# Substitutions in a nanobody against a Cyclobacteriaceae ATP-dependent zinc protease

The starting design was a 114-residue nanobody that sat against the strands of an ATP-dependent zinc protease from Cyclobacteriaceae, or possibly one domain of it. All structures and outcomes here came from computation, and none was measured experimentally.

Target: MKIIGRKERIHLPDWGVKNIIAKVDTGAYTSSIHCSHIAVDDGGVLHFVVLDPSHKQYKNTVQQTSTYEVKKVTSSSGQSEMRYKVKTRVVIFEEEIEAEFTLTNRSEMKYPILLGRKLLKGRFLVDVSKMYLAKKSKRTAL

Starting nanobody: QVQLVESGGGLVQVGGSLRLSCVVSGSKFLNPNMGWYRQAPGKRREMVADIFVFRPPRYAGSVKGRFTISRDNAKKTSYLQMNNVKPEDTGVYYCRLLDLGDYWGQGTQVTVSS

Numbering is sequential along each chain and follows no antibody scheme. The nanobody's CDR1 lay along target residues 39 to 42, with backbone hydrogen bonds from Lys28 to Asp42 and from Leu30 to Val40. Its Asn31 hydrogen-bonded to target Tyr84, and framework Lys76 formed a salt bridge with target Asp42. Phe54 in CDR2 and Leu100 in CDR3 made further packing contacts.

## Leucine 100 to phenylalanine

The first mutant changed the binder's leucine 100, which rested on target His37, His47 and Val62, to phenylalanine. Predicted binding was stronger, and this became the current lead.

Phe100 kept those neighbours, reached Ala39, Phe48 and Val49, and hydrogen-bonded to His37 through its backbone. Binder Arg55 also gained a hydrogen bond to the backbone of target Asn105. The larger, flat ring probably covered this mostly nonpolar patch more fully.

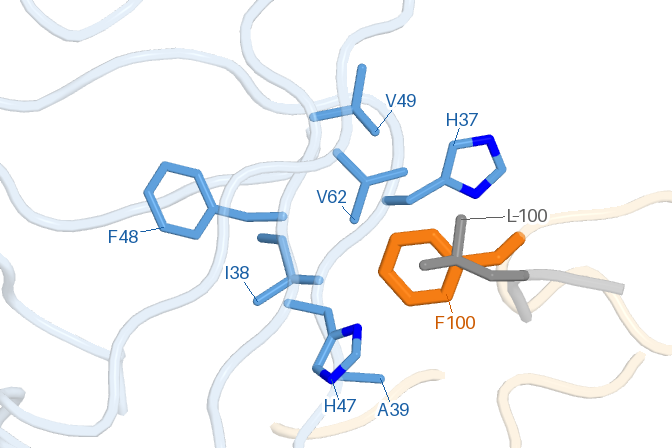
Leucine 100 (gray) to phenylalanine (orange), with target residues including His37, His47, Val49 and Val62 in blue. Only one of the repeated predictions is pictured each time, with dashes for its possible hydrogen bonds; the discussion ignores those that don't recur across predictions.

## Leucine 30 to isoleucine

Besides its backbone bond to target Val40, CDR1 leucine 30 touched Asp41 and Asp42. Changing it to isoleucine strengthened predicted binding, and the substitution was carried forward.

Ile30 preserved the bond and now packed against Val40 and Asp42. Beta-branched residues favor extended backbones, which may have suited a segment paired with a target strand.

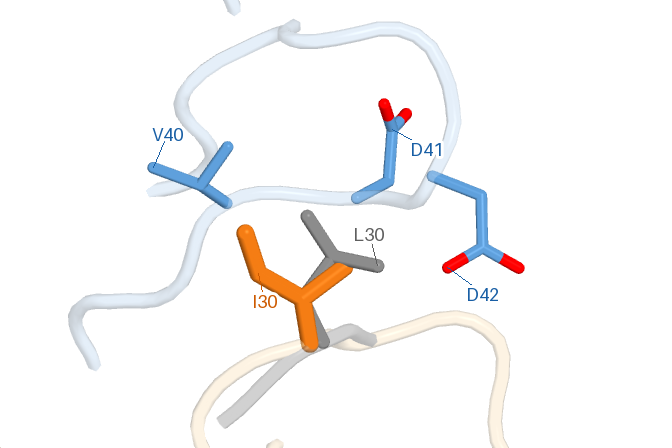
Leucine 30 to isoleucine beside target Val40, Asp41 and Asp42.

## Phenylalanine 29 to tryptophan and phenylalanine 100 to serine

This mutant took binder phenylalanine 29 to tryptophan and phenylalanine 100 to serine. The former lay on target Ala39, Val40, Asp41 and His47, and the latter on the adjoining patch around His37 and Val62. Predicted binding was far weaker, so the current lead stayed.

The mutant could not be placed reliably on the target. Tryptophan may have been too bulky, or serine too small and polar, but the two effects could not be separated.

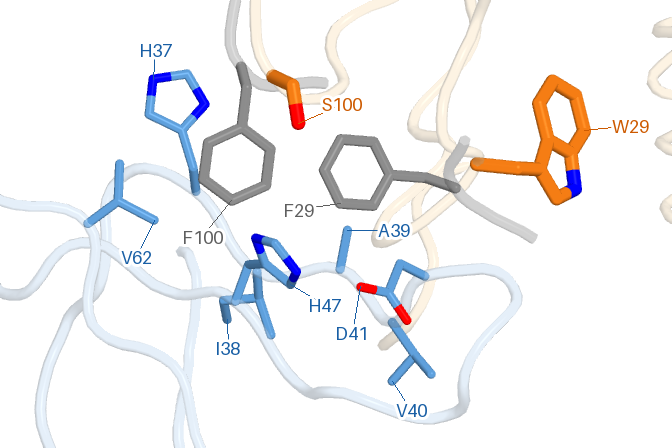
Phenylalanine 29 to tryptophan and phenylalanine 100 to serine, laid onto the earlier pose near target His37, Ala39, His47 and Val62.

## Lysine 28 to methionine and asparagine 31 to aspartate

In CDR1, lysine 28 went to methionine and asparagine 31 to aspartate. Lys28 had packed against target Asp41 and bonded to the Asp42 backbone, while Asn31 now only grazed Tyr84. The result was much weaker predicted binding, and the pair was dropped.

No dependable pose emerged. Both substitutions made the loop more negative beside the target's aspartates, so repulsion was one possibility.

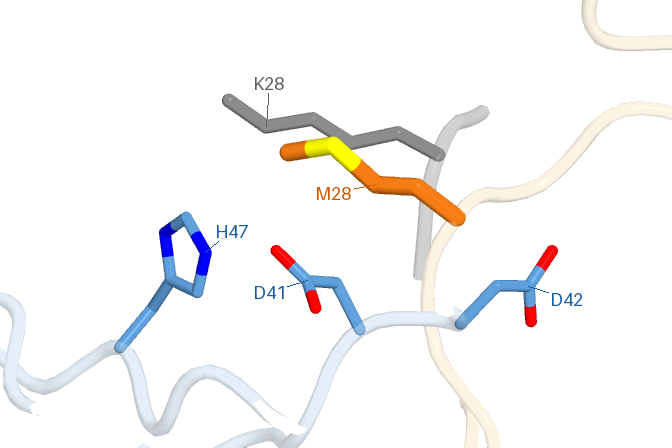
Lysine 28 to methionine, with target Asp41, Asp42 and His47.

## Lysine 28 to arginine and asparagine 31 to valine

The same binder residues, next to target Asp41 and Tyr84 respectively, were changed again: lysine 28 to arginine and asparagine 31 to valine. Predicted binding was far weaker than for the current lead, which was retained.

Again the binding position was uncertain. Arginine preserved the charge, so charge alone could not explain both mutants. Each had lost Asn31, but also Lys28, leaving the cause open.

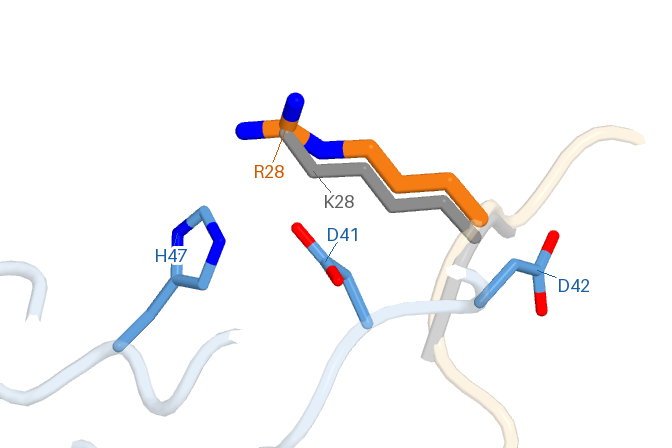
Lysine 28 to arginine, with target Asp41, Asp42 and His47.

## Phenylalanine 52 to methionine

CDR2 phenylalanine 52, which just brushed target Asn105, was changed to methionine. Predicted binding was essentially unchanged, and Phe52 stayed.

Met52 made no consistent contact, and binder Arg55 lost its bond to the Asn105 backbone. In this pose, neither that bond nor the ring seemed to contribute much.

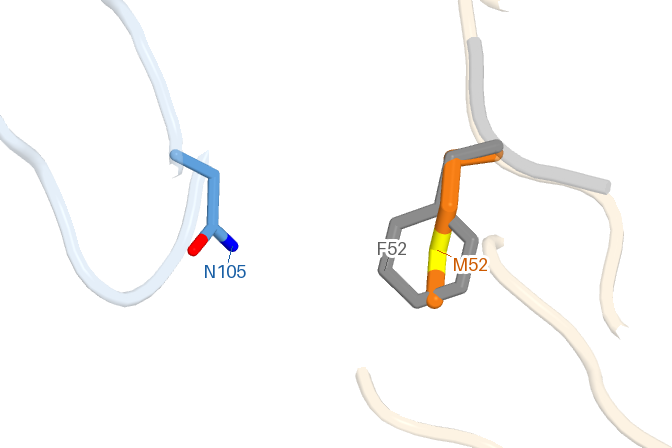
Phenylalanine 52 to methionine near target Asn105.

## Phenylalanine 29 to aspartate and phenylalanine 54 to isoleucine

Binder phenylalanine 29, on the target's Ala39 to Asp41 stretch, became aspartate. Phenylalanine 54, on target Val70, Met82, Arg83 and Tyr84, became isoleucine. Together they made predicted binding far weaker, and neither was kept.

There was no trustworthy pose to inspect. Trading a ring for a carboxylate beside Asp41 was plausibly costly, though Ile54 could also have been responsible.

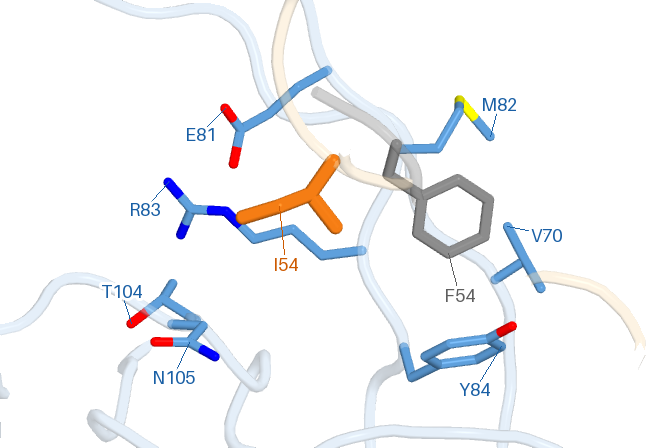
Phenylalanine 54 to isoleucine, laid onto the earlier pose near target Val70, Met82, Arg83 and Tyr84.

## Phenylalanine 54 to glutamate

Next, binder phenylalanine 54 alone was changed to glutamate, removing the ring from the target's Met82 and Tyr84 patch. Much weaker predicted binding followed, and the current lead stood.

Glu54 lay against Ile38, Thr104 and Asn105, hydrogen-bonding to Asn105 and, through backbone, to Arg83. Binder Val53 moved onto Met82 and Tyr84 and formed a backbone bond with Met82. The new bonds apparently did not repay the cost of rearranging the loop and partly burying a charge.

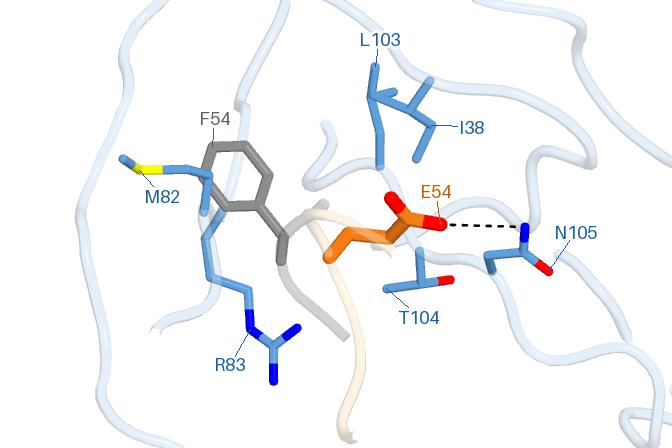
Phenylalanine 54 to glutamate, with the old binder laid onto the new pose near target Ile38, Arg83, Thr104 and Asn105.

## Asparagine 33 to aspartate and leucine 98 to tyrosine

This mutant combined asparagine 33 to aspartate in CDR1 with leucine 98 to tyrosine in CDR3. The old residues had only fleeting contact with target Ile38 and His37, respectively. Predicted binding came out stronger, making this the current lead.

Asp33 still hardly reached Ile38, Tyr98 made a backbone hydrogen bond to His37, and binder Asn31 regained its bond to Tyr84. The loops may have seated better, but this mutant could not assign the gain to either substitution.

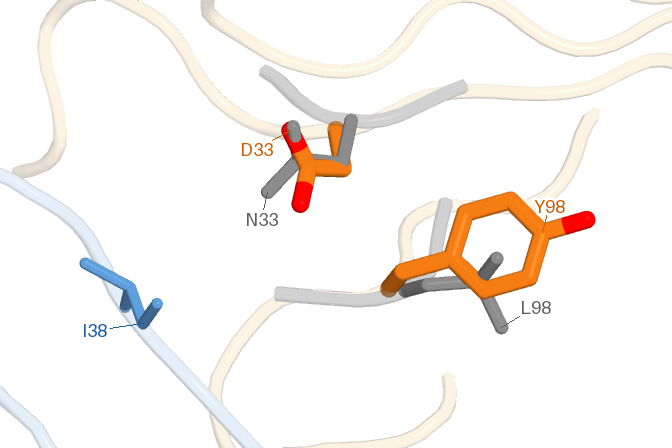
Asparagine 33 to aspartate and leucine 98 to tyrosine, with target Ile38.

## Phenylalanine 54 to tyrosine

Binder phenylalanine 54, still on target Val70, Met82, Arg83 and Tyr84, was changed to tyrosine. Predicted binding became far weaker, and the mutant was set aside.

Tyr54 left that patch and packed against Ile38, while binder Val53 touched Met82. As with glutamate, a sizeable side chain with a polar tip apparently could not occupy the phenylalanine's site and fitted poorly elsewhere.

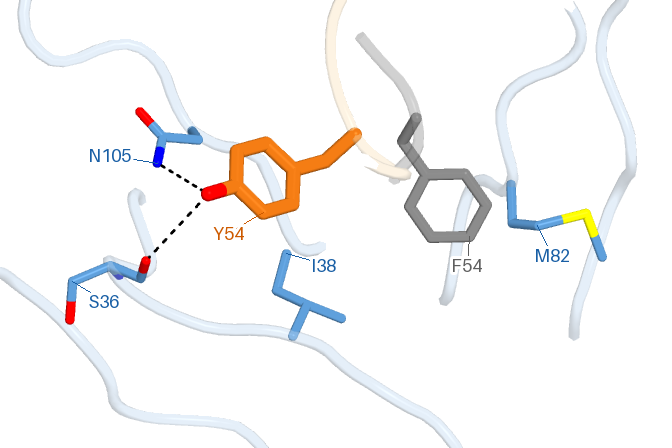
Phenylalanine 54 to tyrosine, with the old binder laid onto the new pose near target Ile38, Met82 and Asn105.

## Phenylalanine 54 to glycine

Changing binder phenylalanine 54 to glycine removed the side chain from that same Met82 and Tyr84 patch altogether. This gave stronger predicted binding and a new current lead.

Gly54 formed a backbone-to-backbone hydrogen bond with target Asn105. Binder Val53 packed against Tyr84, while Asp33 hydrogen-bonded to His37 and Phe52 leaned on it. Ile30 lost contact with Asp42, and Arg55 lost its bond to the Asn105 backbone. With no side chain to accommodate, the loop could probably settle in a way that glutamate and tyrosine prevented.

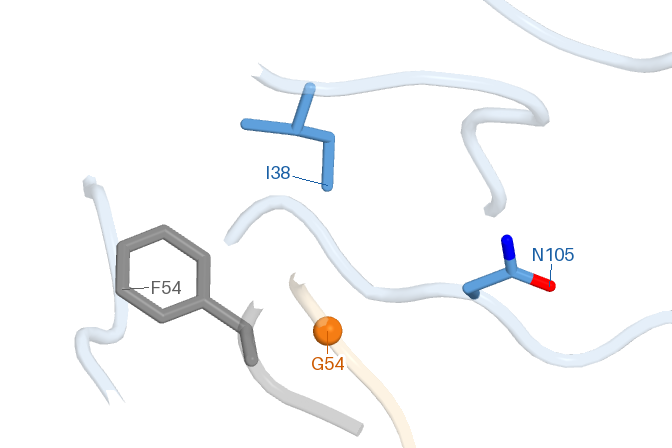
Phenylalanine 54 to glycine, with the old binder laid onto the new pose near target Ile38 and Asn105.

## Tyrosine 98 to leucine

Binder tyrosine 98, now packed against target His37, was returned to leucine. Predicted binding was weaker, so tyrosine stayed.

Leu98 scarcely reached His37. Binder Asp33 and Phe52 lost their His37 contacts and Arg55 its hydrogen bond to Asn105, although Ile30 touched Asp42 again. This isolated a benefit of Tyr98 in the Gly54 background, where its ring probably helped organize the cluster around His37.

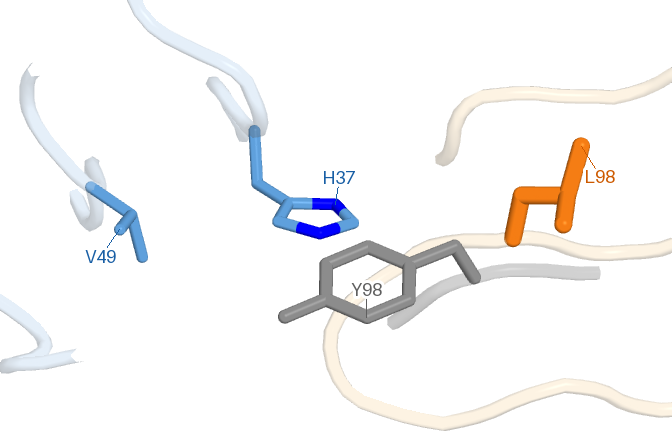
Tyrosine 98 to leucine beside target His37 and Val49.

## Arginine 55 to aspartate and tyrosine 98 to serine

In the current lead, arginine 55 packed against and hydrogen-bonded to target Asn105, and tyrosine 98 lay on His37. They were changed to aspartate and serine, respectively. Predicted binding was much weaker, and both were discarded.

Asp55 touched Asn105 and formed a salt bridge with target Arg106, and Ser98 made a backbone bond to His37. However, binder Asp33 and Phe52 let go of His37, and Phe100 of Ala39. An exposed salt bridge probably could not offset those losses, whichever substitution caused them.

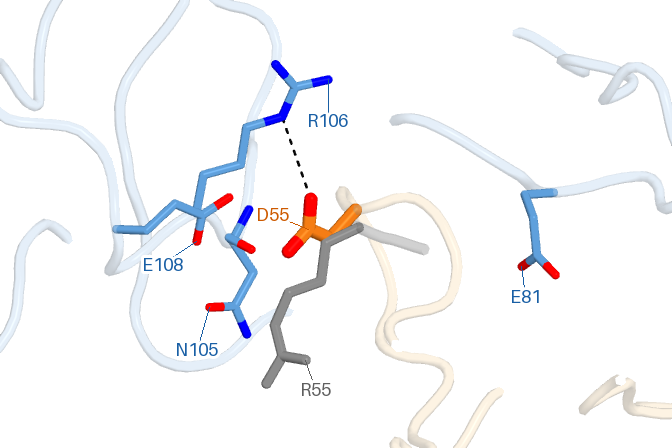
Arginine 55 to aspartate, with target Glu81, Asn105, Arg106 and Glu108.

## Lysine 28 to aspartate and asparagine 31 to leucine

Binder lysine 28, against target Asp41, went to aspartate, and asparagine 31 to leucine. By now Asn31 packed against Ala39 and hydrogen-bonded to Tyr84 and the Val40 backbone. With far weaker predicted binding, the mutant did not replace the current lead.

It had no well-defined pose. Asp28 could have repelled the target's aspartates, and leucine could not make the amide's hydrogen bonds, so either might have been to blame.

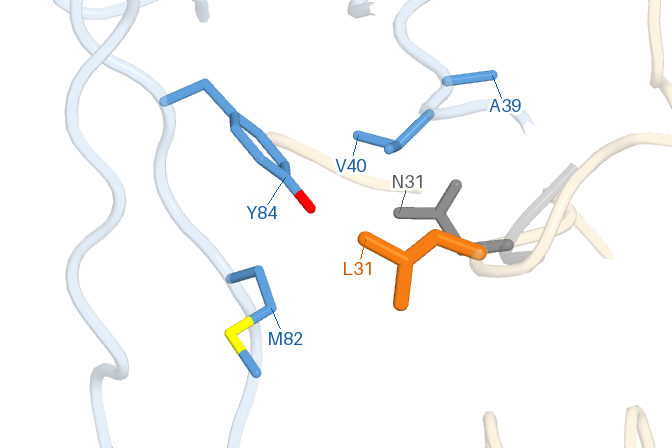
Asparagine 31 to leucine, with target Ala39, Val40, Met82 and Tyr84.

## Arginine 55 to methionine

Binder arginine 55, the partner of target Asn105, was changed on its own to methionine. Predicted binding was far weaker, and arginine was kept.

Met55 packed against Asn105 without hydrogen-bonding, and binder Gly54 lost its backbone bond there. Asp33 and Phe52 left His37, with Phe52 shifting to Asn105, though Tyr98 gained a backbone bond to His37. Since aspartate had not stood in for it either, arginine's long, positive, hydrogen-bond-donating side chain probably helped hold CDR2 in place.

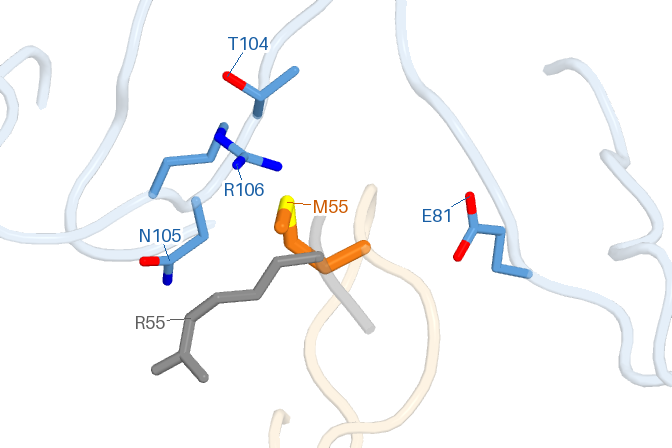
Arginine 55 to methionine, with target Glu81, Thr104, Asn105 and Arg106.

## The resulting design

The best design overall was the Gly54 mutant, which also carried Ile30, Asp33, Tyr98 and Phe100. Its predicted binding was far stronger than the starting design's, and its interface was modelled with confidence.

Final nanobody: QVQLVESGGGLVQVGGSLRLSCVVSGSKFINPDMGWYRQAPGKRREMVADIFVGRPPRYAGSVKGRFTISRDNAKKTSYLQMNNVKPEDTGVYYCRLYDFGDYWGQGTQVTVSS

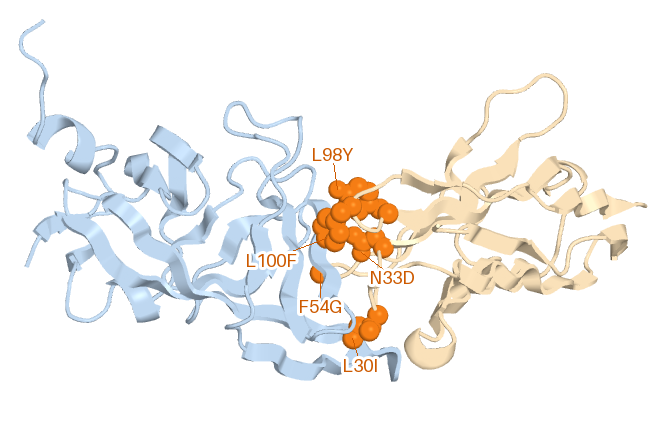
The whole final complex, with the target pale blue, the binder pale orange and the side chains that differ from the start as orange spheres.

## What this target wants from a binder

The predictions favored a CDR1 paired by backbone with target Val40 and Asp42, with beta-branched isoleucine at binder position 30. Lys28, Phe29 and Asn31 looked worth preserving: every mutant that altered them lost its pose, although none was tested alone.

They also favored aromatic rings in CDR3, with Phe100 on the target's His47, Val49 and Val62 patch and Tyr98 against His37. Binder Asp33 and Phe52 completed the His37 cluster, though their individual value in that arrangement was not established.

In CDR2, the models preferred glycine at 54 and arginine at 55, both hydrogen-bonding to target Asn105, with Val53 covering Ile38 and Tyr84. They argued against glutamate or tyrosine at 54, methionine at 55 and leucine at 98. New hydrogen bonds or salt bridges did not ensure stronger predicted binding when the surrounding packing was disturbed.